A binder for this site has to solve two problems at once. The target presents helices whose exposed faces mix greasy side chains with acidic, basic and amide ones, and beside them lies a proline-containing loop that offers backbone polar groups. Oily side chains can cover the first kind of surface, but any charge or polar group buried without a partner is likely to cost binding. The target is Cx9C motif-containing protein 4, mitochondrial, from leotiomyceta, and the sequence shown may be only one domain of it. The binder is an antibody Fv with a heavy chain (HC) and a light chain (LC).

Target sequence: MAQSSPKNDVDAKPPCHPRACAIQDCLTRNNYNEAKCQDAVKALYECCNAFYERYGDDASTPSCPKPSLLRLKMKQQSEGK

Starting binder, HC then LC: VH: QVQLVQSGAEVKKPGSSVKVSCKASGGDIFFLNISWVRQAPGQGLEWMGWINLVLGRTNYAQKFQGRVIITADESSNTAYMELNSLKSEDTAVYYCAKGPGLLVSSSSSSSYNYLPIWGQGTMVTVSS VL: DIVLTQTPLSLPVSLGDQASISCRSSQSLLDSDGNNNLHWYLQKPGQSPKLLIYKASNRYSGVPDRFSGSGSGTDFTLKISRVEAEDLGVYFCSQSAQSGKVTFGAGTKLELK

The predicted pose of the binder on its target:
Amino acid sequence: MAQSSPKNDVDAKPPCHPRACAIQDCLTRNNYNEAKCQDAVKALYECCNAFYERYGDDASTPSCPKPSLLRLKMKQQSEGK
Amino acid sequence: QVQLVQSGAEVKKPGSSVKVSCKASGGDIFFLNISWVRQAPGQGLEWMGWINLVLGRTNYAQKFQGRVIITADESSNTAYMELNSLKSEDTAVYYCAKGPGLLVSSSSSSSYNYLPIWGQGTMVTVSS
Amino acid sequence: DIVLTQTPLSLPVSLGDQASISCRSSQSLLDSDGNNNLHWYLQKPGQSPKLLIYKASNRYSGVPDRFSGSGSGTDFTLKISRVEAEDLGVYFCSQSAQSGKVTFGAGTKLELK
């Protein structure tokens, strides 16, 4: 996928799709060592948060969890693993 | 690499429920897209649904909507399929299978739902 | 819903024969990325299905090169250049083009004459 800022990825089609691709690329590159790919997951959730801030919680994209799960996951990430 | 090992065979009465487990090894269930497929004796394959934990989403075939519940538990690295209100027609081998990665295709989720890795199957027999 | 029609339903062969199995879709399986979302599986007696071909023509890891897939849109073919005993079983096509849903064809049983 193209290199882009997370904010530009909100405008992707579907929104945030490049961040989902980045997780898959990370898994492939690291021979599915998932511990090395948590930053890519965090980047997806940050894009998804920006998507909901821009378009509201009633919007949807197949690349993002629903707003309530997203907020839970982001809270868990901010508290560490 | 990734392996899927399912729970053992079950014999059930009509009207009851069954919950089949699918334990992953060689990969974290959080990053897997797990599908459930069944096969009645002498019959073809019938997709039931999938779960994706990164996205917190499930997708169920229309035939099973309302009767099937697909879940997963990250701490045990295990996915589950529960089928309720069992009938004799639900007698089948139930398989779990994983897709090639986390992604569902752009806009439609279509490109990533082929199934390279399958569990060994769980025979569920529903008889009175 | 997308319907997949496999022909033939039964294909008797001798070992060493070429075999050809057809899968036709009620709707195009070509997505906007240029992928044909049609896949082939073999289920040997008493075993789980195994992926042979994904996205119409890509052999999965470990699949012998005597298997080849072709086709686009609605018409797809699986060919086996020289049938071996381990190739016997039921072949299924499947589609994944419909909004994250999966459907399977009815199967083609490859069996000895």

Residues are numbered sequentially along each chain as shown, not by an antibody scheme. Both the structures and the effects described here were computed, with the effects judged at the modelled interface; nothing was measured, and whether any of these designs binds is unknown.

In the starting model, HC did the work. From CDR-H1, HC F31 sat among target I23, L27, E34 and V41, with HC F30 against V41 and HC D28 beside E34. From CDR-H2, HC V54 met target Y45, HC L55 lay on S63 and C64, and HC R57 reached the loop backbone. HC L102 and L103 in CDR-H3 covered part of the first helix, and framework HC E74 formed a salt bridge with target K73.

The first step joined two edits, HC L55Y/L103Y. L55, in CDR-H2, had rested on target S63 and C64; L103, in CDR-H3, on A20, C21 and Q24. Together the edits were predicted to be strongly damaging, and the starting design remained the current lead. The new contacts could not be placed reliably. Two added hydroxyls at greasy contacts may have been a burden, but the pair does not show which edit mattered.

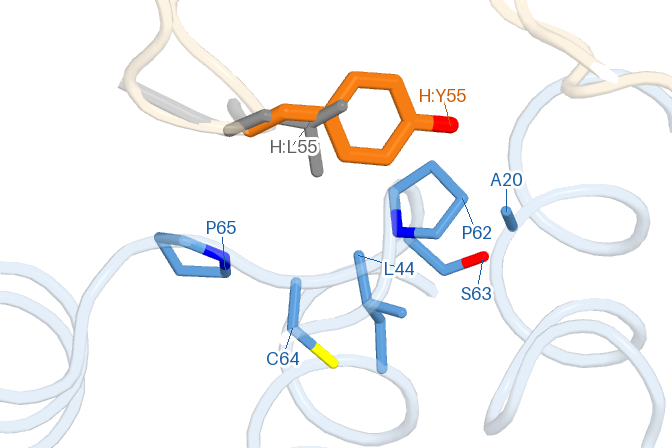
HC L55Y near target A20, L44, P62, S63, C64 and P65, with the old side chain in gray, the new one in orange and the target's residues in blue. Throughout, dashed lines are the polar contacts of just the one model drawn; a bond that most other predictions lack is treated as absent in the text.

The next step took L103 alone, as HC L103F, at the same contacts with target A20, C21 and Q24. It was predicted to be tolerated, with binding essentially unchanged, and was not carried forward. F103 lay against A20 and I23 instead, so one hydrophobic side chain probably stood in for another.

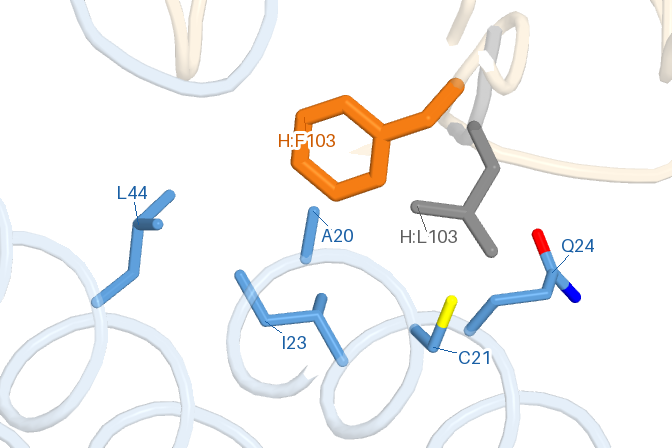
HC L103F near target A20, C21, I23, Q24 and L44.

HC L53A shortened a CDR-H2 side chain that had no lasting contact with the target. Even so, the modelled interaction became much weaker, and the current lead stood. No dependable contact could be assigned to A53, and the contacts do not explain so large a loss.

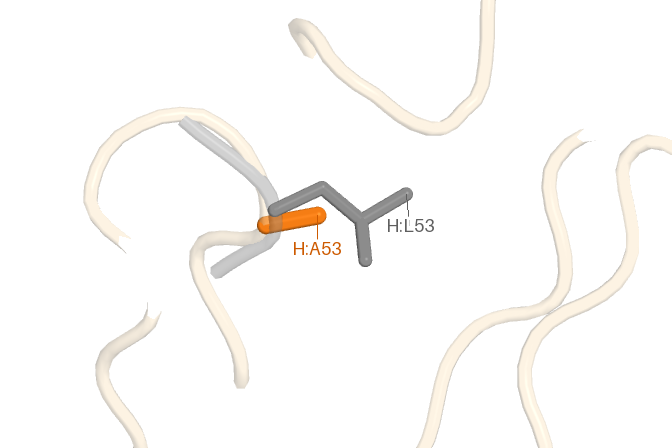
HC L53A, with no target residue close enough to be drawn.

HC F30L replaced the CDR-H1 phenylalanine that had leaned on target V41. The edit was predicted to weaken binding and was dropped. The position of L30 was uncertain; losing the aromatic ring's larger surface is a possible reason.

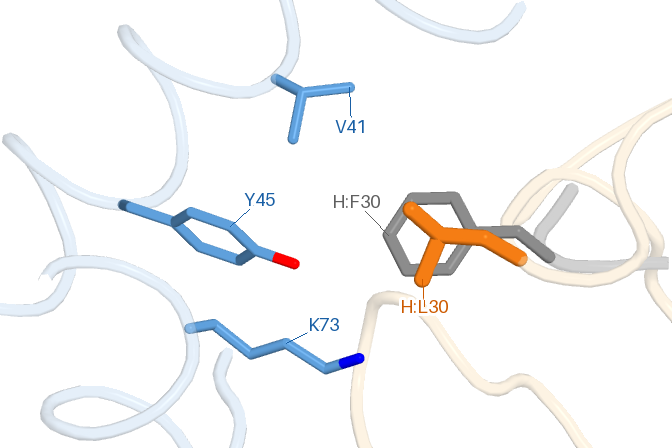
HC F30L near target V41, Y45 and K73.

Also in CDR-H1, HC G27P altered a glycine that only grazed target E34. This was predicted to be severely damaging, so G27 stayed. The model gave no trustworthy contacts for P27. Proline is much more rigid than glycine, which may have disturbed the loop.

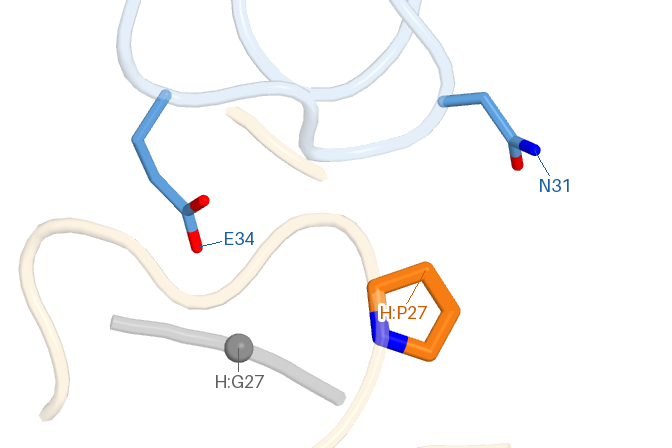
HC G27P near target N31 and E34, laid onto the pose of the design before the edit.

HC G56S added a small polar side chain in CDR-H2, where the glycine had made only slight contact with target L69. The predicted effect was again heavily damaging, and the current lead did not change. Where S56 settled was unclear. The extra bulk may have been unwelcome, though the contacts themselves do not settle it.

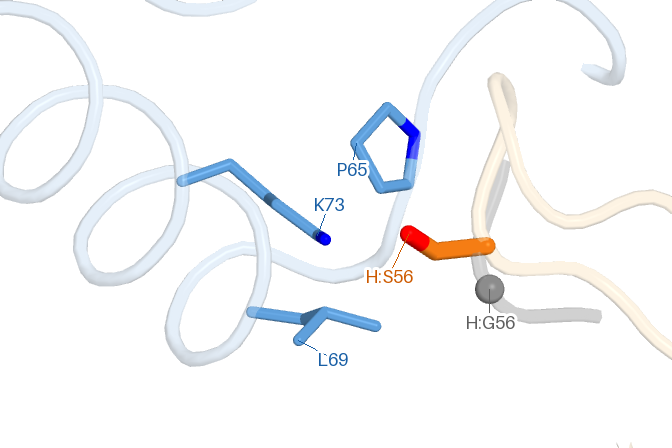
HC G56S near target P65, L69 and K73.

HC L103V returned to the CDR-H3 leucine over target A20, C21 and Q24, this time with a shorter side chain. Binding was predicted to stay about the same, and L103 was retained. V103 held no lasting contact, which suggests that this patch added little on its own.

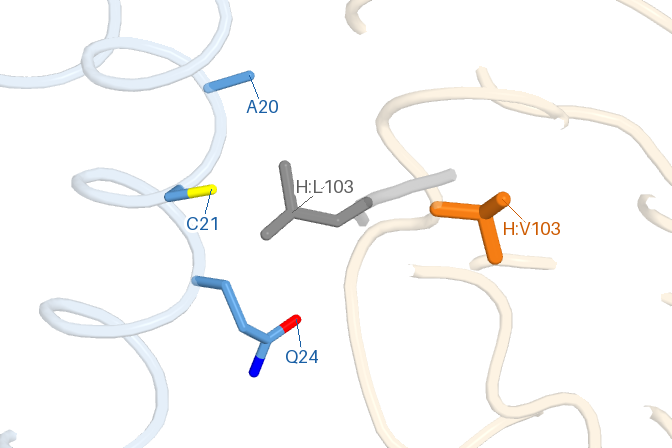
HC L103V near target A20, C21 and Q24.

HC R57N changed the CDR-H2 arginine whose side chain hydrogen-bonded to the backbone of target T61 and C64. The modelled interaction got weaker, and R57 was kept. N57 made only a glancing contact with P62, while HC F30 lost V41 and HC L103 lost A20. Asparagine is polar but shorter, so it probably could not replace the arginine's reach.

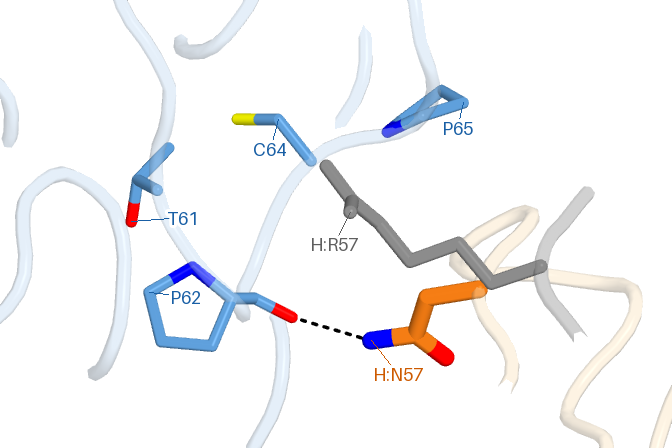
HC R57N near target T61, P62, C64 and P65.

Another pair followed, HC L55F/L102Q. L55 touched target S63 and C64; L102, in CDR-H3, sat on I23 and made a backbone hydrogen bond to Q24. The combination was predicted to be strongly damaging and went no further. Neither new residue had a reliable placement. Putting a polar amide where leucine had met I23 is a plausible cost, but L55F was not tested separately.

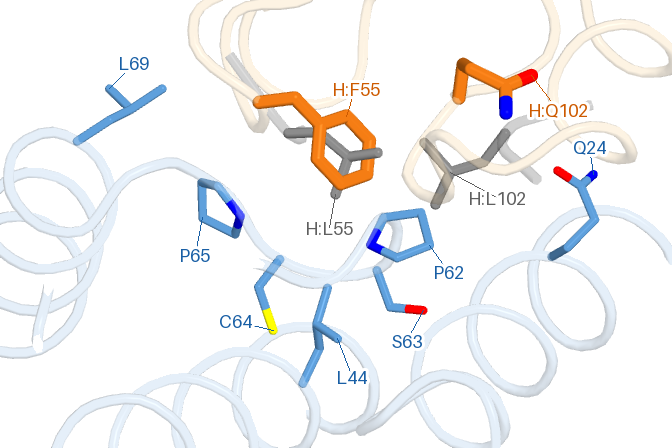
HC L55F/L102Q near target Q24, L44, P62, S63, C64, P65 and L69.

HC R57L kept some length at position 57 but removed the charge and the hydrogen bonding to the backbone of target T61 and C64. Binding was predicted to weaken greatly, leaving the current lead in place. L57 could not be placed with confidence. Its side chain cannot form the lost hydrogen bonds, which likely contributed.

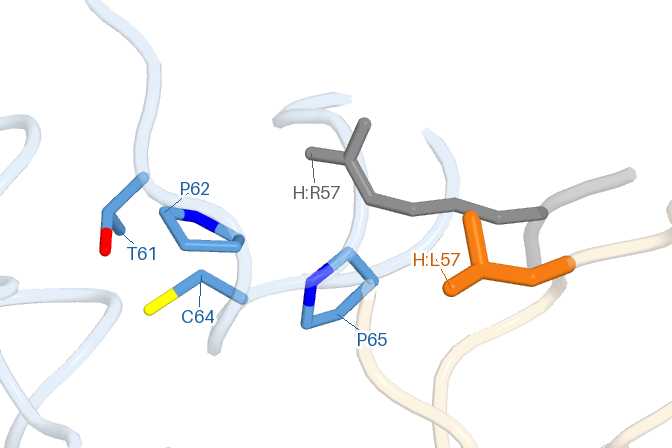
HC R57L near target T61, P62, C64 and P65.

HC R57E/S106D paired a charge reversal at that same arginine with a new acid in CDR-H3, where S106 had lightly touched target H17. The pair was predicted to be highly damaging and was set aside. Contacts for both replacements were uncertain. Losing arginine's hydrogen bonds to the loop may explain part of it, but the share due to S106D is unknown.

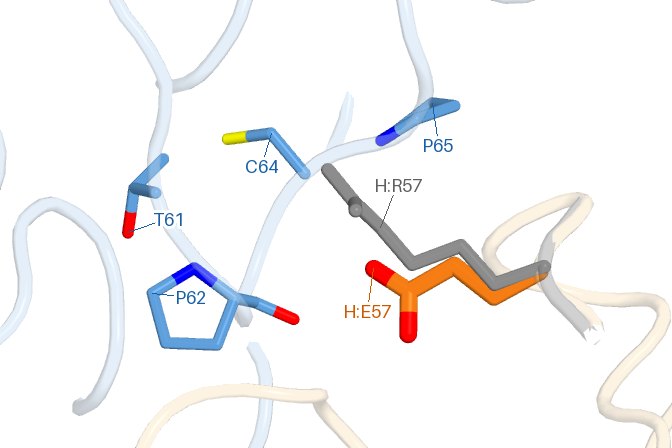
HC R57E near target T61, P62, C64 and P65, laid onto the pose of the design before the edit.

HC P100K/G101N changed two neighbors in CDR-H3. P100 had made a backbone hydrogen bond to target Y32, and G101 had only brushed Q24. Together they were predicted to be highly advantageous, and both were carried forward in a new current lead. K100 kept the backbone bond to Y32, and N101 now lay against Q24, although HC L102 lost its contact with I23. A polar side chain beside a polar glutamine is a reasonable match, but the edits were not separated.

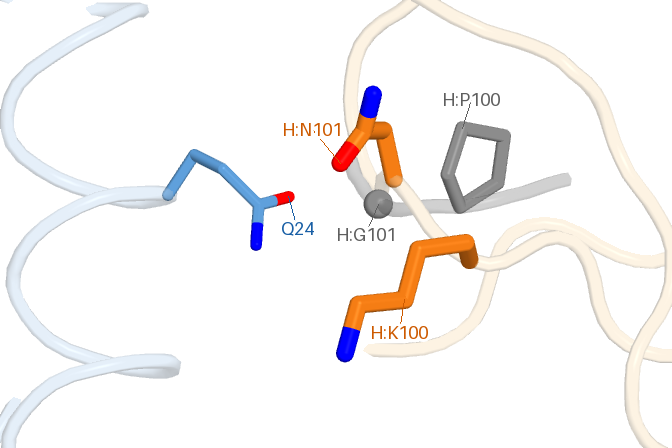
HC P100K/G101N near target Q24.

HC F31M/N101Q was tried on that lead. F31, in CDR-H1, was surrounded by target I23, L27, E34, C37, Q38 and V41, while N101 rested on Q24. The pair was predicted to be damaging, and F31 and N101 both stayed. M31 only skimmed E34, whereas Q101 still met Q24. The binder shifted: HC L32 gained L27 and E34, and HC L53 gained a backbone bond to K73, but HC D28 lost E34 and HC L103 lost A20. The loss of aromatic surface at position 31 is the likelier weakness, though the pairing leaves doubt.

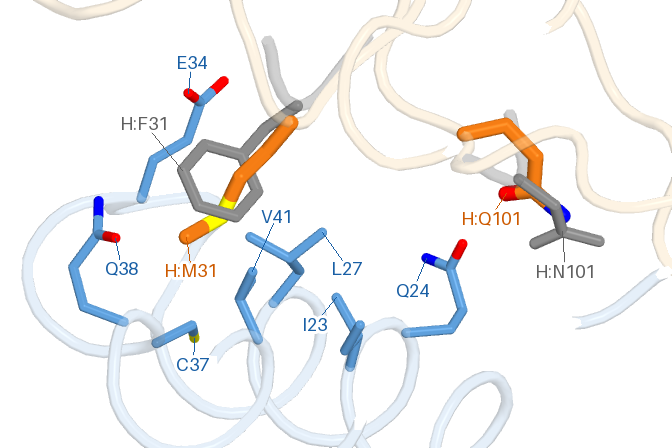
HC F31M/N101Q near target I23, Q24, L27, E34, C37, Q38 and V41.

HC G27A/S105N made two modest changes. G27 had slight contact with target E34, and S105, in CDR-H3, had none that lasted. The pair was predicted to be tolerated, with no real change, and was not adopted. A27 grazed Y32 and E34, N105 grazed P62, and HC L32 gained contact with Y32. Such light new contacts fit a neutral result.

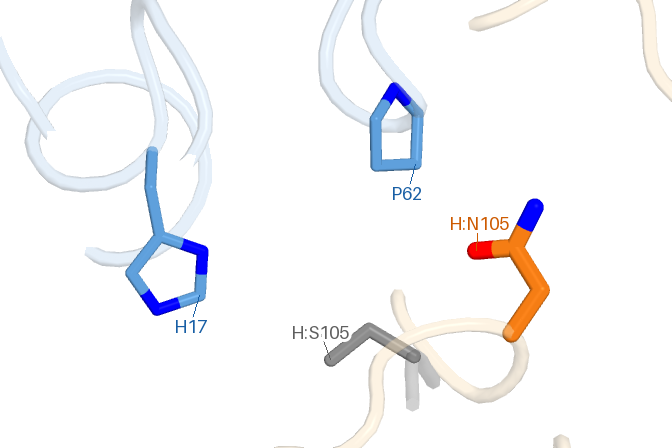
HC S105N near target H17 and P62.

HC V54F enlarged a CDR-H2 side chain at a position that made a backbone hydrogen bond to target Y45. It was predicted to strengthen binding, and the current lead now carried V54F along with P100K and G101N. F54 spread over I23, L44 and Y45. HC F30 moved from V41 to K73, HC L32 met Y32, and HC N101 hydrogen-bonded to Q24, while HC D28 lost its backbone bond to E34 and HC F31 lost I23. The larger aromatic surface against greasy and aromatic neighbors probably outweighed those losses.

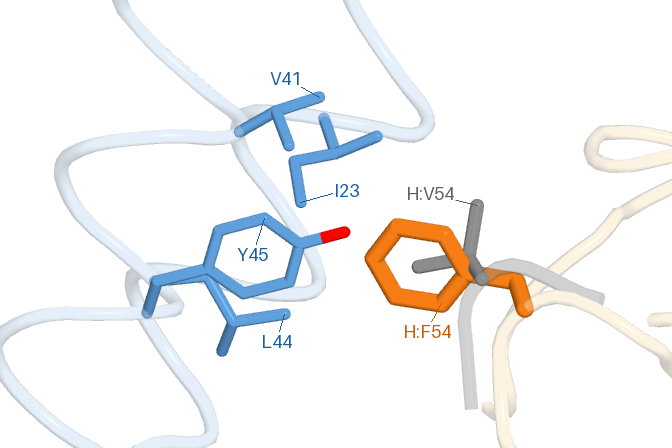
HC V54F near target I23, V41, L44 and Y45.

HC F31I tested position 31 alone, where the phenylalanine now touched target L27, E34 and V41. The modelled interaction became far weaker, and F31 remained. I31 kept L27 and E34 but not V41; HC L32 lost Y32, HC N101 its hydrogen bond to Q24, and HC L103 its contact with I23. Isoleucine is greasy but smaller and not aromatic, which may be why it fell short.

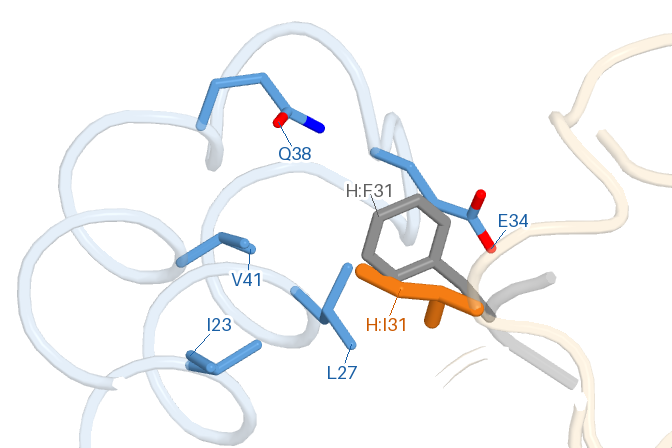
HC F31I near target I23, L27, E34, Q38 and V41.

HC G27N/S106P combined a CDR-H1 glycine that grazed target Y32 with a CDR-H3 serine whose backbone hydrogen-bonded to H17. The pair was predicted to be severely damaging and was left out. Neither new residue held a lasting contact, and the binder shifted. HC I29 and F30 gained backbone bonds to E34 and F30 regained V41, but F30 lost K73, and both HC L32 and K98 lost Y32. Proline has less capacity for backbone hydrogen bonding, which could account for the lost H17 bond, though not for G27N's share.

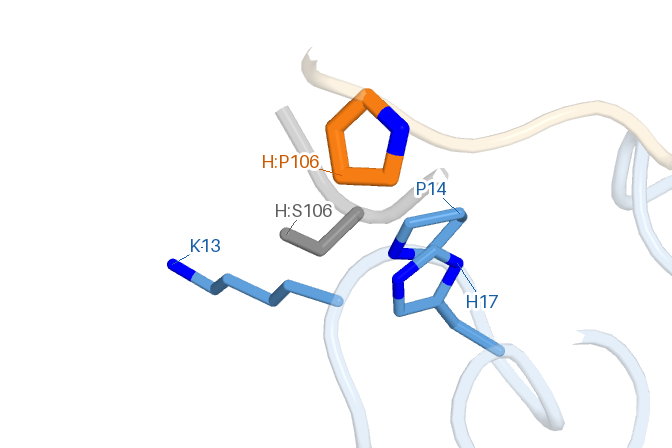
HC S106P near target K13, P14 and H17.

HC R57E now stood alone, again replacing the side chain bonded to the backbone of target T61 and C64. It was predicted to be strongly damaging, and R57 was retained. E57 found no lasting contact; HC N101 lost Q24 and HC L102 lost L27. Here the harm belongs to the single edit, and the loss of arginine's hydrogen bonds is the simplest explanation.

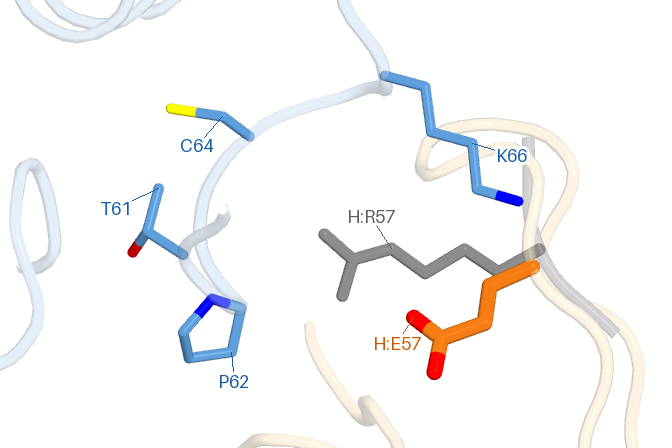
HC R57E near target T61, P62, C64 and K66.

The best design overall was therefore the starting binder with HC V54F/P100K/G101N, predicted to bind far more strongly than the start.

Final binder, HC then LC: VH: QVQLVQSGAEVKKPGSSVKVSCKASGGDIFFLNISWVRQAPGQGLEWMGWINLFLGRTNYAQKFQGRVIITADESSNTAYMELNSLKSEDTAVYYCAKGKNLLVSSSSSSSYNYLPIWGQGTMVTVSS VL: DIVLTQTPLSLPVSLGDQASISCRSSQSLLDSDGNNNLHWYLQKPGQSPKLLIYKASNRYSGVPDRFSGSGSGTDFTLKISRVEAEDLGVYFCSQSAQSGKVTFGAGTKLELK

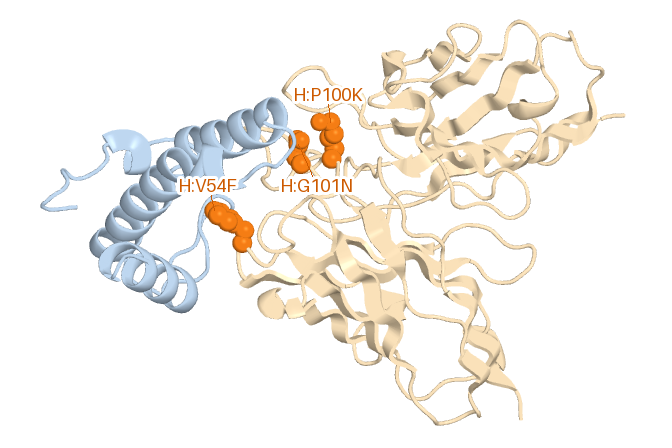
The whole final complex, with the target in pale blue, the binder in pale orange and the side chains that differ from the start as orange spheres.

For this target, the predictions favor a binder led by HC, with an arginine at position 57 to hold the loop backbone at T61 and C64. Asparagine, leucine and glutamate were all worse there, so neither polarity nor length alone was enough. They also favor broad aromatic side chains toward the helices: phenylalanine at 54 against I23, L44 and Y45, and at 31 against L27, E34 and V41. Isoleucine failed at 31 by itself, while methionine was tested only in a pair. Leucine was also worse than phenylalanine at 30.

In CDR-H3, K100 and N101 are worth keeping together, with N101 facing target Q24; their separate contributions are unknown. Position 103 accepted phenylalanine or valine, so it is a poor place to expect large gains. Tyrosine there, and changes at 55, 102 and 106, were seen only in combinations and remain open questions. The predictions advise against proline at 27 and serine at 56, and against trimming L53, even though those positions hardly touched the target. Finally, HC D28 still sits close to target E34, and like charges tend to repel; that position was never edited, so any benefit from changing it is untested.